# Designing a nanobody against a Beijerinckia response regulator

The starting design is a nanobody whose CDR3 runs along a strand of its target, a response regulator transcription factor from Beijerinckia sp. L45. Its CDR1, CDR2 and framework rest against a target helix.

Target (possibly one domain of the protein): MVSVVLVEDDKAVREALRFSLAIEGFDILAYDSAEAFLRDDHALLSQCLVVDQQMPGMTGIDLVAALRKRECLIPSILITTWPRQALRMRAFQAGCRAILEKPLKGNVLSDCIHAAIREARSRPA

Starting nanobody: QVQLQESGGGLVQAGGSLRLSCAASGSSGSIAELGWYRQAPGKLRELVAAIEDDGDKQYADSVKGRFTISRDNAKNTVYLQMNSLKAEDTAVYYCNAQVRYGGVYLAYWGQGTQVTVSS

Predicted complex (target, then binder):
Amino acid sequence: MVSVVLVEDDKAVREALRFSLAIEGFDILAYDSAEAFLRDDHALLSQCLVVDQQMPGMTGIDLVAALRKRECLIPSILITTWPRQALRMRAFQAGCRAILEKPLKGNVLSDCIHAAIREARSRPA
Amino acid sequence: QVQLQESGGGLVQAGGSLRLSCAASGSSGSIAELGWYRQAPGKLRELVAAIEDDGDKQYADSVKGRFTISRDNAKNTVYLQMNSLKAEDTAVYYCNAQVRYGGVYLAYWGQGTQVTVSS
Repeated sequence: MVSVVLVEDDKAVREALRFSLAIEGFDILAYDSAEAFLRDDHALLSQCLVVDQQMPGMTGIDLVAALRKRECLIPSILITTWPRQALRMRAFQAGCRAILEKPLKGNVLSDCIHAAIREARSRPA
Repeated sequence: QVQLQESGGGLVQAGGSLRLSCAASGSSGSIAELGWYRQAPGKLRELVAAIEDDGDKQYADSVKGRFTISRDNAKNTVYLQMNSLKAEDTAVYYCNAQVRYGGVYLAYWGQGTQVTVSS
């Protein structure tokens, strides 16, 4: 079973994504903030991170950067609206694997999670 | 799946020049941006230069006026002309491609090419 961390401060969005990913067969650990996730050592062993960019306090990019400073290479997927060039540059420099533009459609998130995990196993970042 | 092949690195004396190139192959999406990043031992990877598919360019402050990025869209190839090289430019240089597949952006990285500037 594939373990996934979801970090999303909006309760409605978090619950919808948790439900959707659980139906796809993922084992979901969901957090309402980057800080809450960082305090949970067991969650850091998960196979993929899905994080929303726009959050109070630490943003999604801030979280990925903090993880890389800890030498945690968890494959990381950023979800955001309007991924402008400047944001994409910051995200990929920080170590994000993929950026998904809202609104999420069909199976795009599930497909990205599987692809990111496959690549991490064959080509460590 | 995109594969990136860097070339042009090597050993050069301070004040010298090198030209890096990176060819992207295997893409089924559109390449939105090509660029160069570098990493010196014990330091974080940093942007050197990037070029969008529309030709917009960005440079790190430390290389402005010395480095020039260019792109051949027909060959999906990016070039970095590095002039007036300094010891501080010594690093592994990585090619980066951002590929768009509809609402998804993926980053691909090359294996890196070593640039060593001797005094």

All structures and binding effects here are computed, not measured. Numbering is sequential along each chain rather than by an antibody scheme. Each design mutates the nanobody and is compared with the best design so far.

## Design 1

Q: What does valine in place of Ala50 do?

A: Predicted binding is improved, and the mutation is kept. In CDR2, alanine only grazes the target's helical Met89, while valine nestles against it, probably giving a better hydrophobic fit.

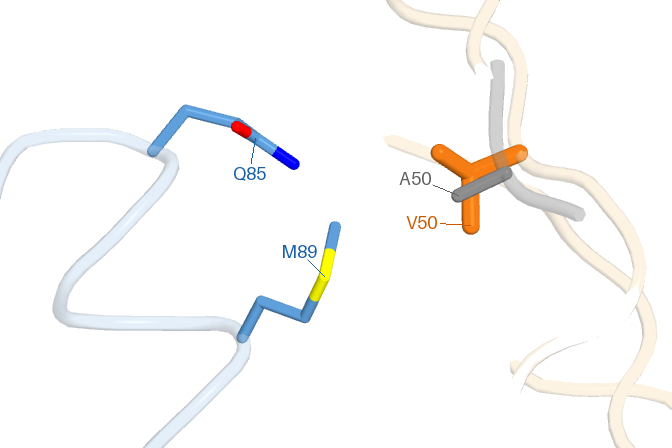
Valine replacing Ala50 near target Gln85 and Met89, with the old side chain gray, the new one orange and the target's residues blue. The close-ups each come from a single predicted structure, whose polar contacts are dashed; the text counts only contacts that most of the models share.

## Design 2

Q: What about valine in place of Glu33, aspartate in place of Glu52 and glutamate in place of Gln58?

A: Predicted binding is reduced. Position 33, in CDR1, loses its hydrogen bond and close fit to target Gln85, and the shorter Asp52 in CDR2 hardly reaches that residue. Glu58 stays peripheral. Looser contact around Gln85 may be the cost.

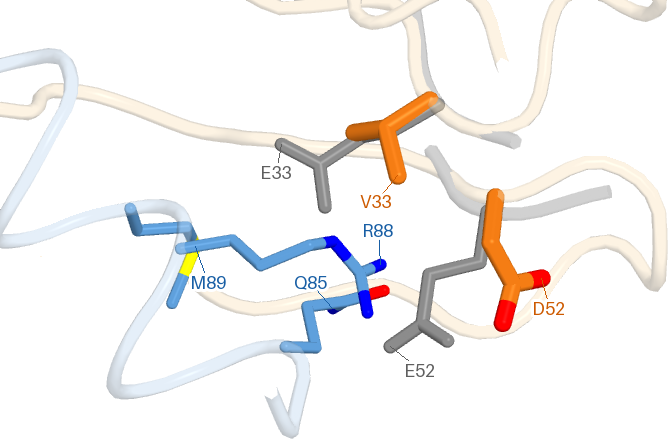
Val33 and Asp52 with target Gln85, Arg88 and Met89.

## Design 3

Q: How does CDR3 fare with methionine in place of Tyr105 and alanine in place of Tyr108?

A: The model finds it far less likely to bind. Methionine keeps tyrosine's backbone hydrogen bond to target Ile99 and its contacts with Arg88 and Phe92, but misses Pro83. Ala108 gives up a faint touch on target Arg97. The lost ring at 105 may matter most, though it is not isolated.

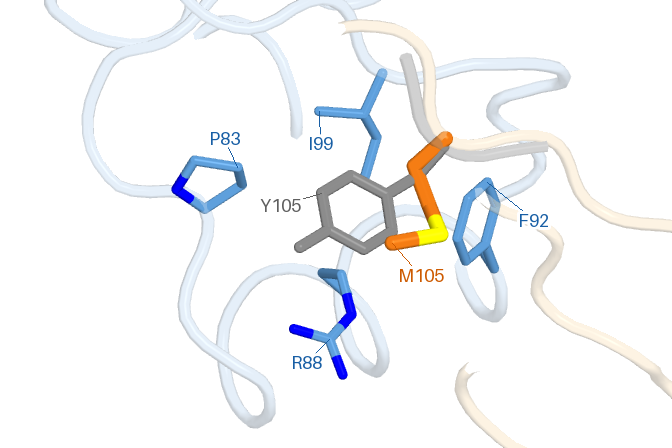
Met105 with target Pro83, Arg88, Phe92 and Ile99.

## Design 4

Q: What happens with lysine in place of Tyr105?

A: Predicted binding is sharply reduced. The model cannot place this nanobody reliably, so its contacts are unknown. A flexible, positive side chain plausibly suits neither the target's hydrophobic Pro83 and Phe92 nor its positive Arg88.

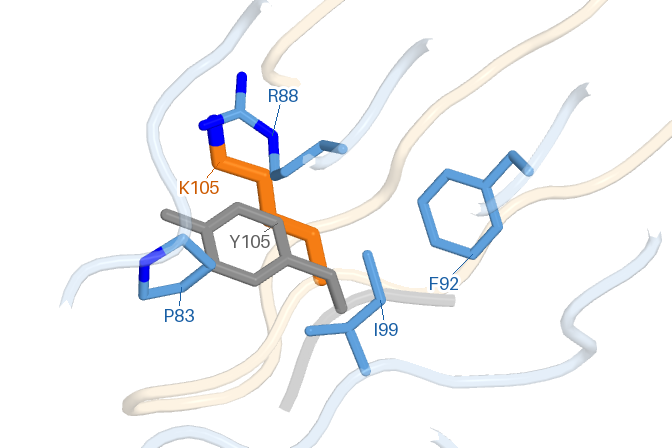
Lys105, laid onto the earlier design's pose, with target Pro83, Arg88, Phe92 and Ile99.

## Design 5

Q: What follows from lysine in place of Glu33, proline in place of Lys57 and glutamate in place of Gln58?

A: The combination is computed to be strongly unfavorable. Lys33 still lies against target Gln85 but loses the hydrogen bond and brings positive charge near target Arg88, suggesting repulsion. Glu58 gains a hydrogen bond to Gln85, while position 57 stays off the interface.

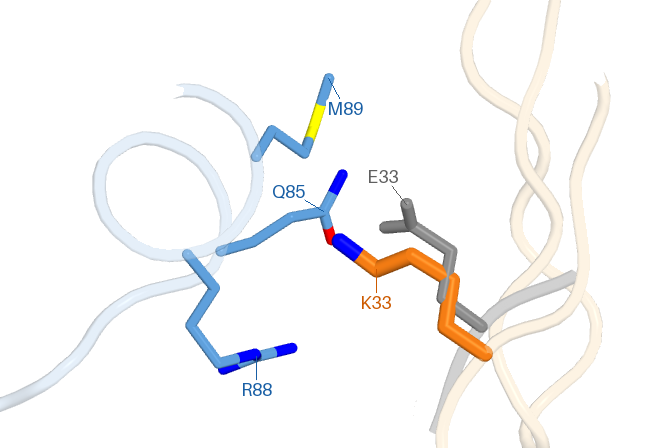
Lys33 with target Gln85, Arg88 and Met89.

## Design 6

Q: What about glutamine in place of Ala32, tyrosine in place of Glu52 and tryptophan in place of Gln58?

A: Predicted binding is greatly reduced. Position 32 still skims target Arg88, Tyr52 keeps contact with Gln85, and Trp58 finds no lasting partner. The nanobody's Glu33 trades Gln85 for a salt bridge to Arg88, so the added bulk may disturb the local fit.

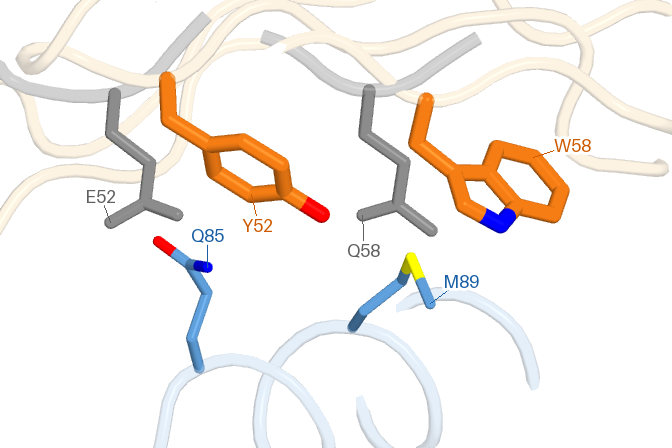
Tyr52 and Trp58 with target Gln85 and Met89.

## Design 7

Q: How does the nanobody respond to alanine in place of Val104 and proline in place of Leu106?

A: It is much less likely to bind, by the model, which finds no dependable placement. The original CDR3 side chains cover target Leu100 and Cys112 (Val104) and Arg97 and Ala98 (Leu106). Alanine offers less hydrophobic surface, and proline may distort the backbone pairing with the target strand.

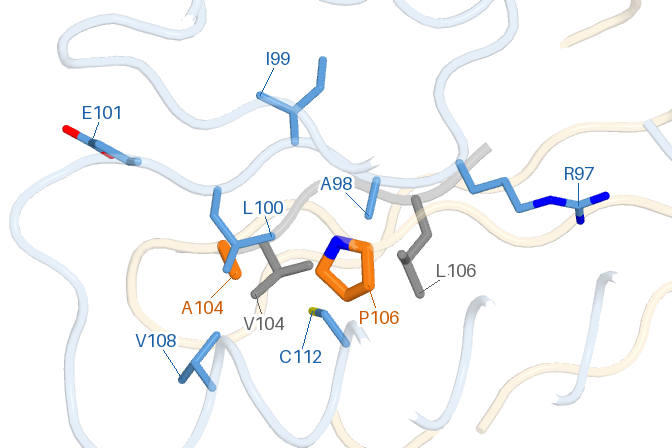
Ala104 and Pro106 with target Arg97 through Glu101 and Cys112.

## Design 8

Q: What comes of methionine in place of Val50, phenylalanine in place of Tyr105 and arginine in place of Leu106?

A: Predicted binding is heavily reduced. Phe105 preserves tyrosine's contacts, but Met50 loses target Met89. Arg106 gives up target Arg97 while forming a salt bridge with Glu119. The lost contacts may outweigh that bridge, though no mutation can be singled out.

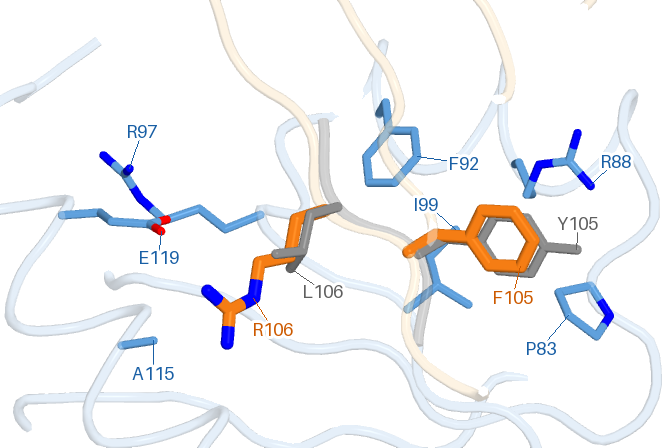
Phe105 and Arg106 with target Pro83, Arg88, Phe92, Arg97 and Glu119.

## Design 9

Q: What does leucine in place of Gln98 do?

A: This CDR3 mutation is computed to be highly unfavorable. Leucine touches target Arg88 and Phe92 but cannot make glutamine's hydrogen bond to Arg88. The nanobody's Glu33 also shifts from Gln85 to Arg88. A polar partner for that arginine appears valuable at position 98.

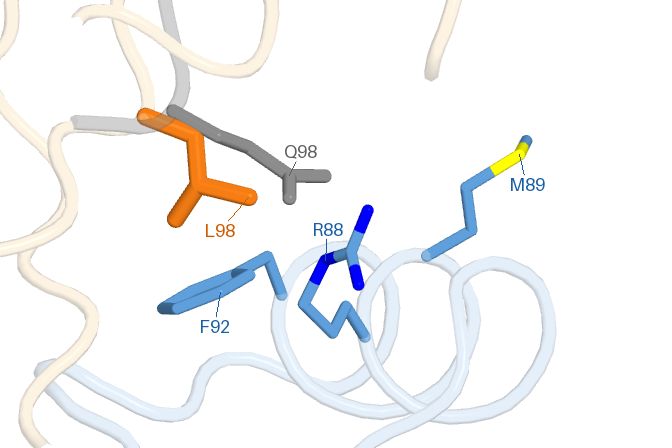
Leu98 with target Arg88, Met89 and Phe92.

## Design 10

Q: What about asparagine in place of Glu33 and aspartate in place of Glu52?

A: The nanobody is less likely to bind, by the model. Both shorter side chains merely brush target Gln85, and the hydrogen bond from position 33 disappears. As in design 2, nothing at either position fits closely against the helix.

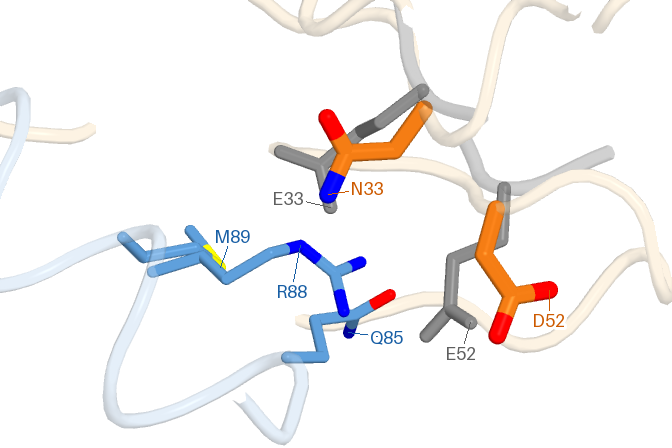
Asn33 and Asp52 with target Gln85, Arg88 and Met89.

## Design 11

Q: How does CDR3 fare with serine in place of Gly103 and glycine in place of Ala107?

A: Predicted binding is improved, and both mutations carry forward. Ser103 retains the backbone hydrogen bond to target Glu101. Gly107 loses contact with target Phe92 but adds backbone pairing with Arg97, perhaps through greater flexibility. The nanobody's Gln1 also gains a hydrogen bond to target Glu119. Either mutation could be responsible.

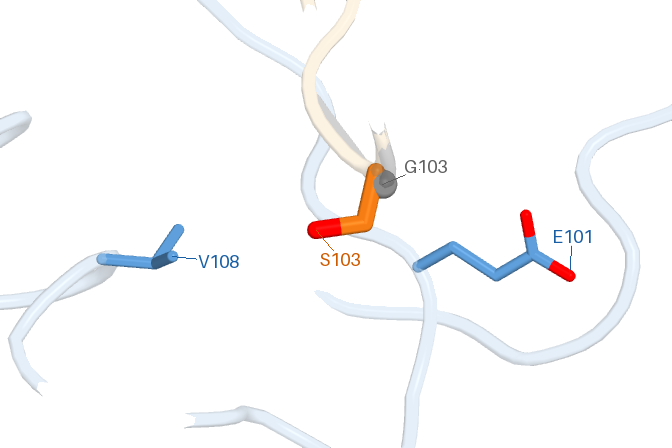
Ser103 with target Glu101 and Val108.

## Design 12

Q: What happens with aspartate in place of Glu52, glycine in place of Asp54 and glutamate in place of Gln58?

A: These CDR2 mutations are computed to be unfavorable. Asp52 draws back from target Gln85, and Glu58 lacks the hydrogen bond that Gln58 makes to it in the best design so far. Position 54 stays clear of the target. Weaker contact with Gln85 is again a plausible cause.

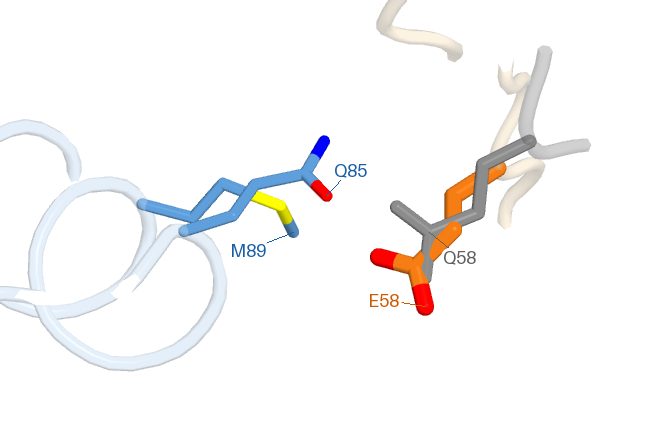
Glu58 with target Gln85 and Met89.

## Design 13

Q: What follows from isoleucine in place of Ala32, leucine in place of Glu33 and aspartate in place of Glu52?

A: The model finds this design more likely to bind, and all three mutations are kept. Leu33 gives up the hydrogen bond but lies against both target Gln85 and Met89. Ile32 and Asp52 make only glancing contacts. Elsewhere, Tyr105 gains side-chain contact with target Ile99, while Gly107 loses its added backbone pairing. Leucine's hydrophobic reach may explain the gain, since Asp52 also appears in less favorable designs.

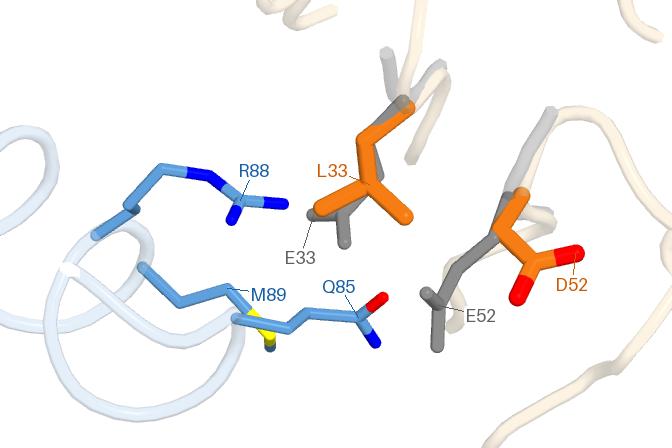
Leu33 and Asp52 with target Gln85, Arg88 and Met89.

## Design 14

Q: What about glycine in place of Ser103, alanine in place of Tyr105 and proline in place of Tyr108?

A: Predicted binding is drastically reduced, and no trustworthy complex emerges. Alanine removes the ring that spans target Pro83, Arg88, Phe92 and Ile99, and proline may bend CDR3. Glycine is a less likely cause, since earlier designs accommodate it at 103.

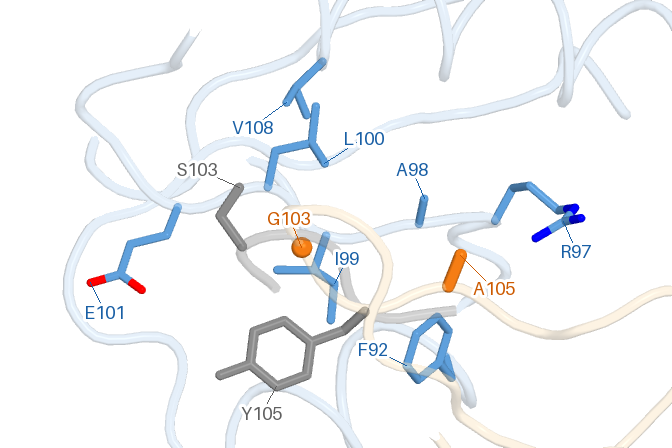
Ala105 and Gly103 with target Phe92 and Arg97 through Glu101.

## Design 15

Q: What comes of histidine in place of Leu33, leucine in place of Tyr105 and tyrosine in place of Leu106?

A: The set is computed to be very unfavorable. His33 hydrogen-bonds to target Gln85 and Arg88 but leaves Met89, while Tyr106 adds contact with target Cys112. Leu105 keeps the backbone bond but loses side-chain contact with target Pro83, Phe92 and Ile99. The nanobody's Arg100 also loses its salt bridge to target Glu101. These losses probably outweigh the gains.

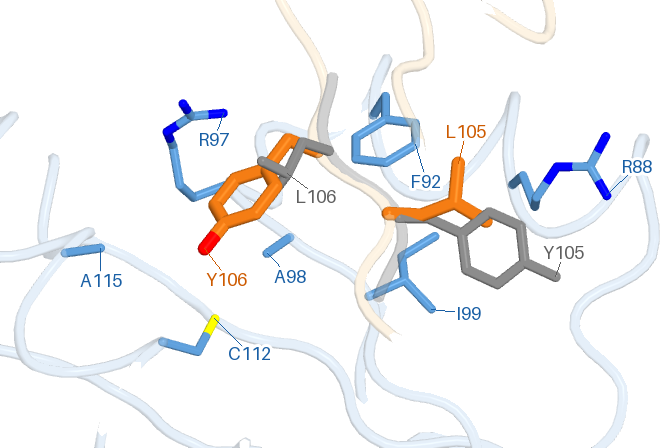
Leu105 and Tyr106 with target Arg88, Phe92, Arg97, Ile99 and Cys112.

## What this target wants

Design 13 is the best overall, carrying Ile32, Leu33, Val50, Asp52, Ser103 and Gly107. Its predicted binding is greatly improved over the start, and its interface is modelled with confidence.

Final nanobody: QVQLQESGGGLVQAGGSLRLSCAASGSSGSIILLGWYRQAPGKLRELVAVIDDDGDKQYADSVKGRFTISRDNAKNTVYLQMNSLKAEDTAVYYCNAQVRYGSVYLGYWGQGTQVTVSS

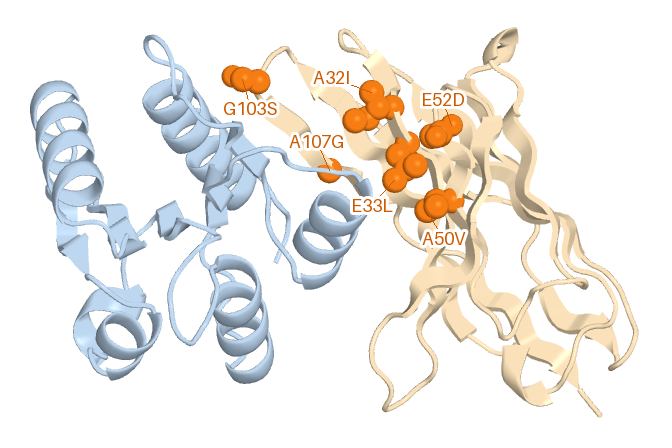
The final complex, with the target pale blue, the nanobody pale orange and side chains that differ from the start as orange spheres.

The predictions favor a CDR3 that pairs its backbone with target Arg97, Ile99 and Glu101, with a small residue at 107. They favor an aromatic ring at 105, preferably the original tyrosine, flanked by hydrophobic Val104 and Leu106. Against the target helix, they favor Gln98 hydrogen-bonding to Arg88, and medium-sized hydrophobic side chains, Leu33 and Val50, covering Met89.

They disfavor lysine at 105 and leucine at 98. With less certainty, because the mutations come in groups, they also disfavor other nonaromatic residues at 105, proline at 106 or 108, positive charge at 33, bulky rings at 52 and 58, and loosening contact with target Gln85 without compensation.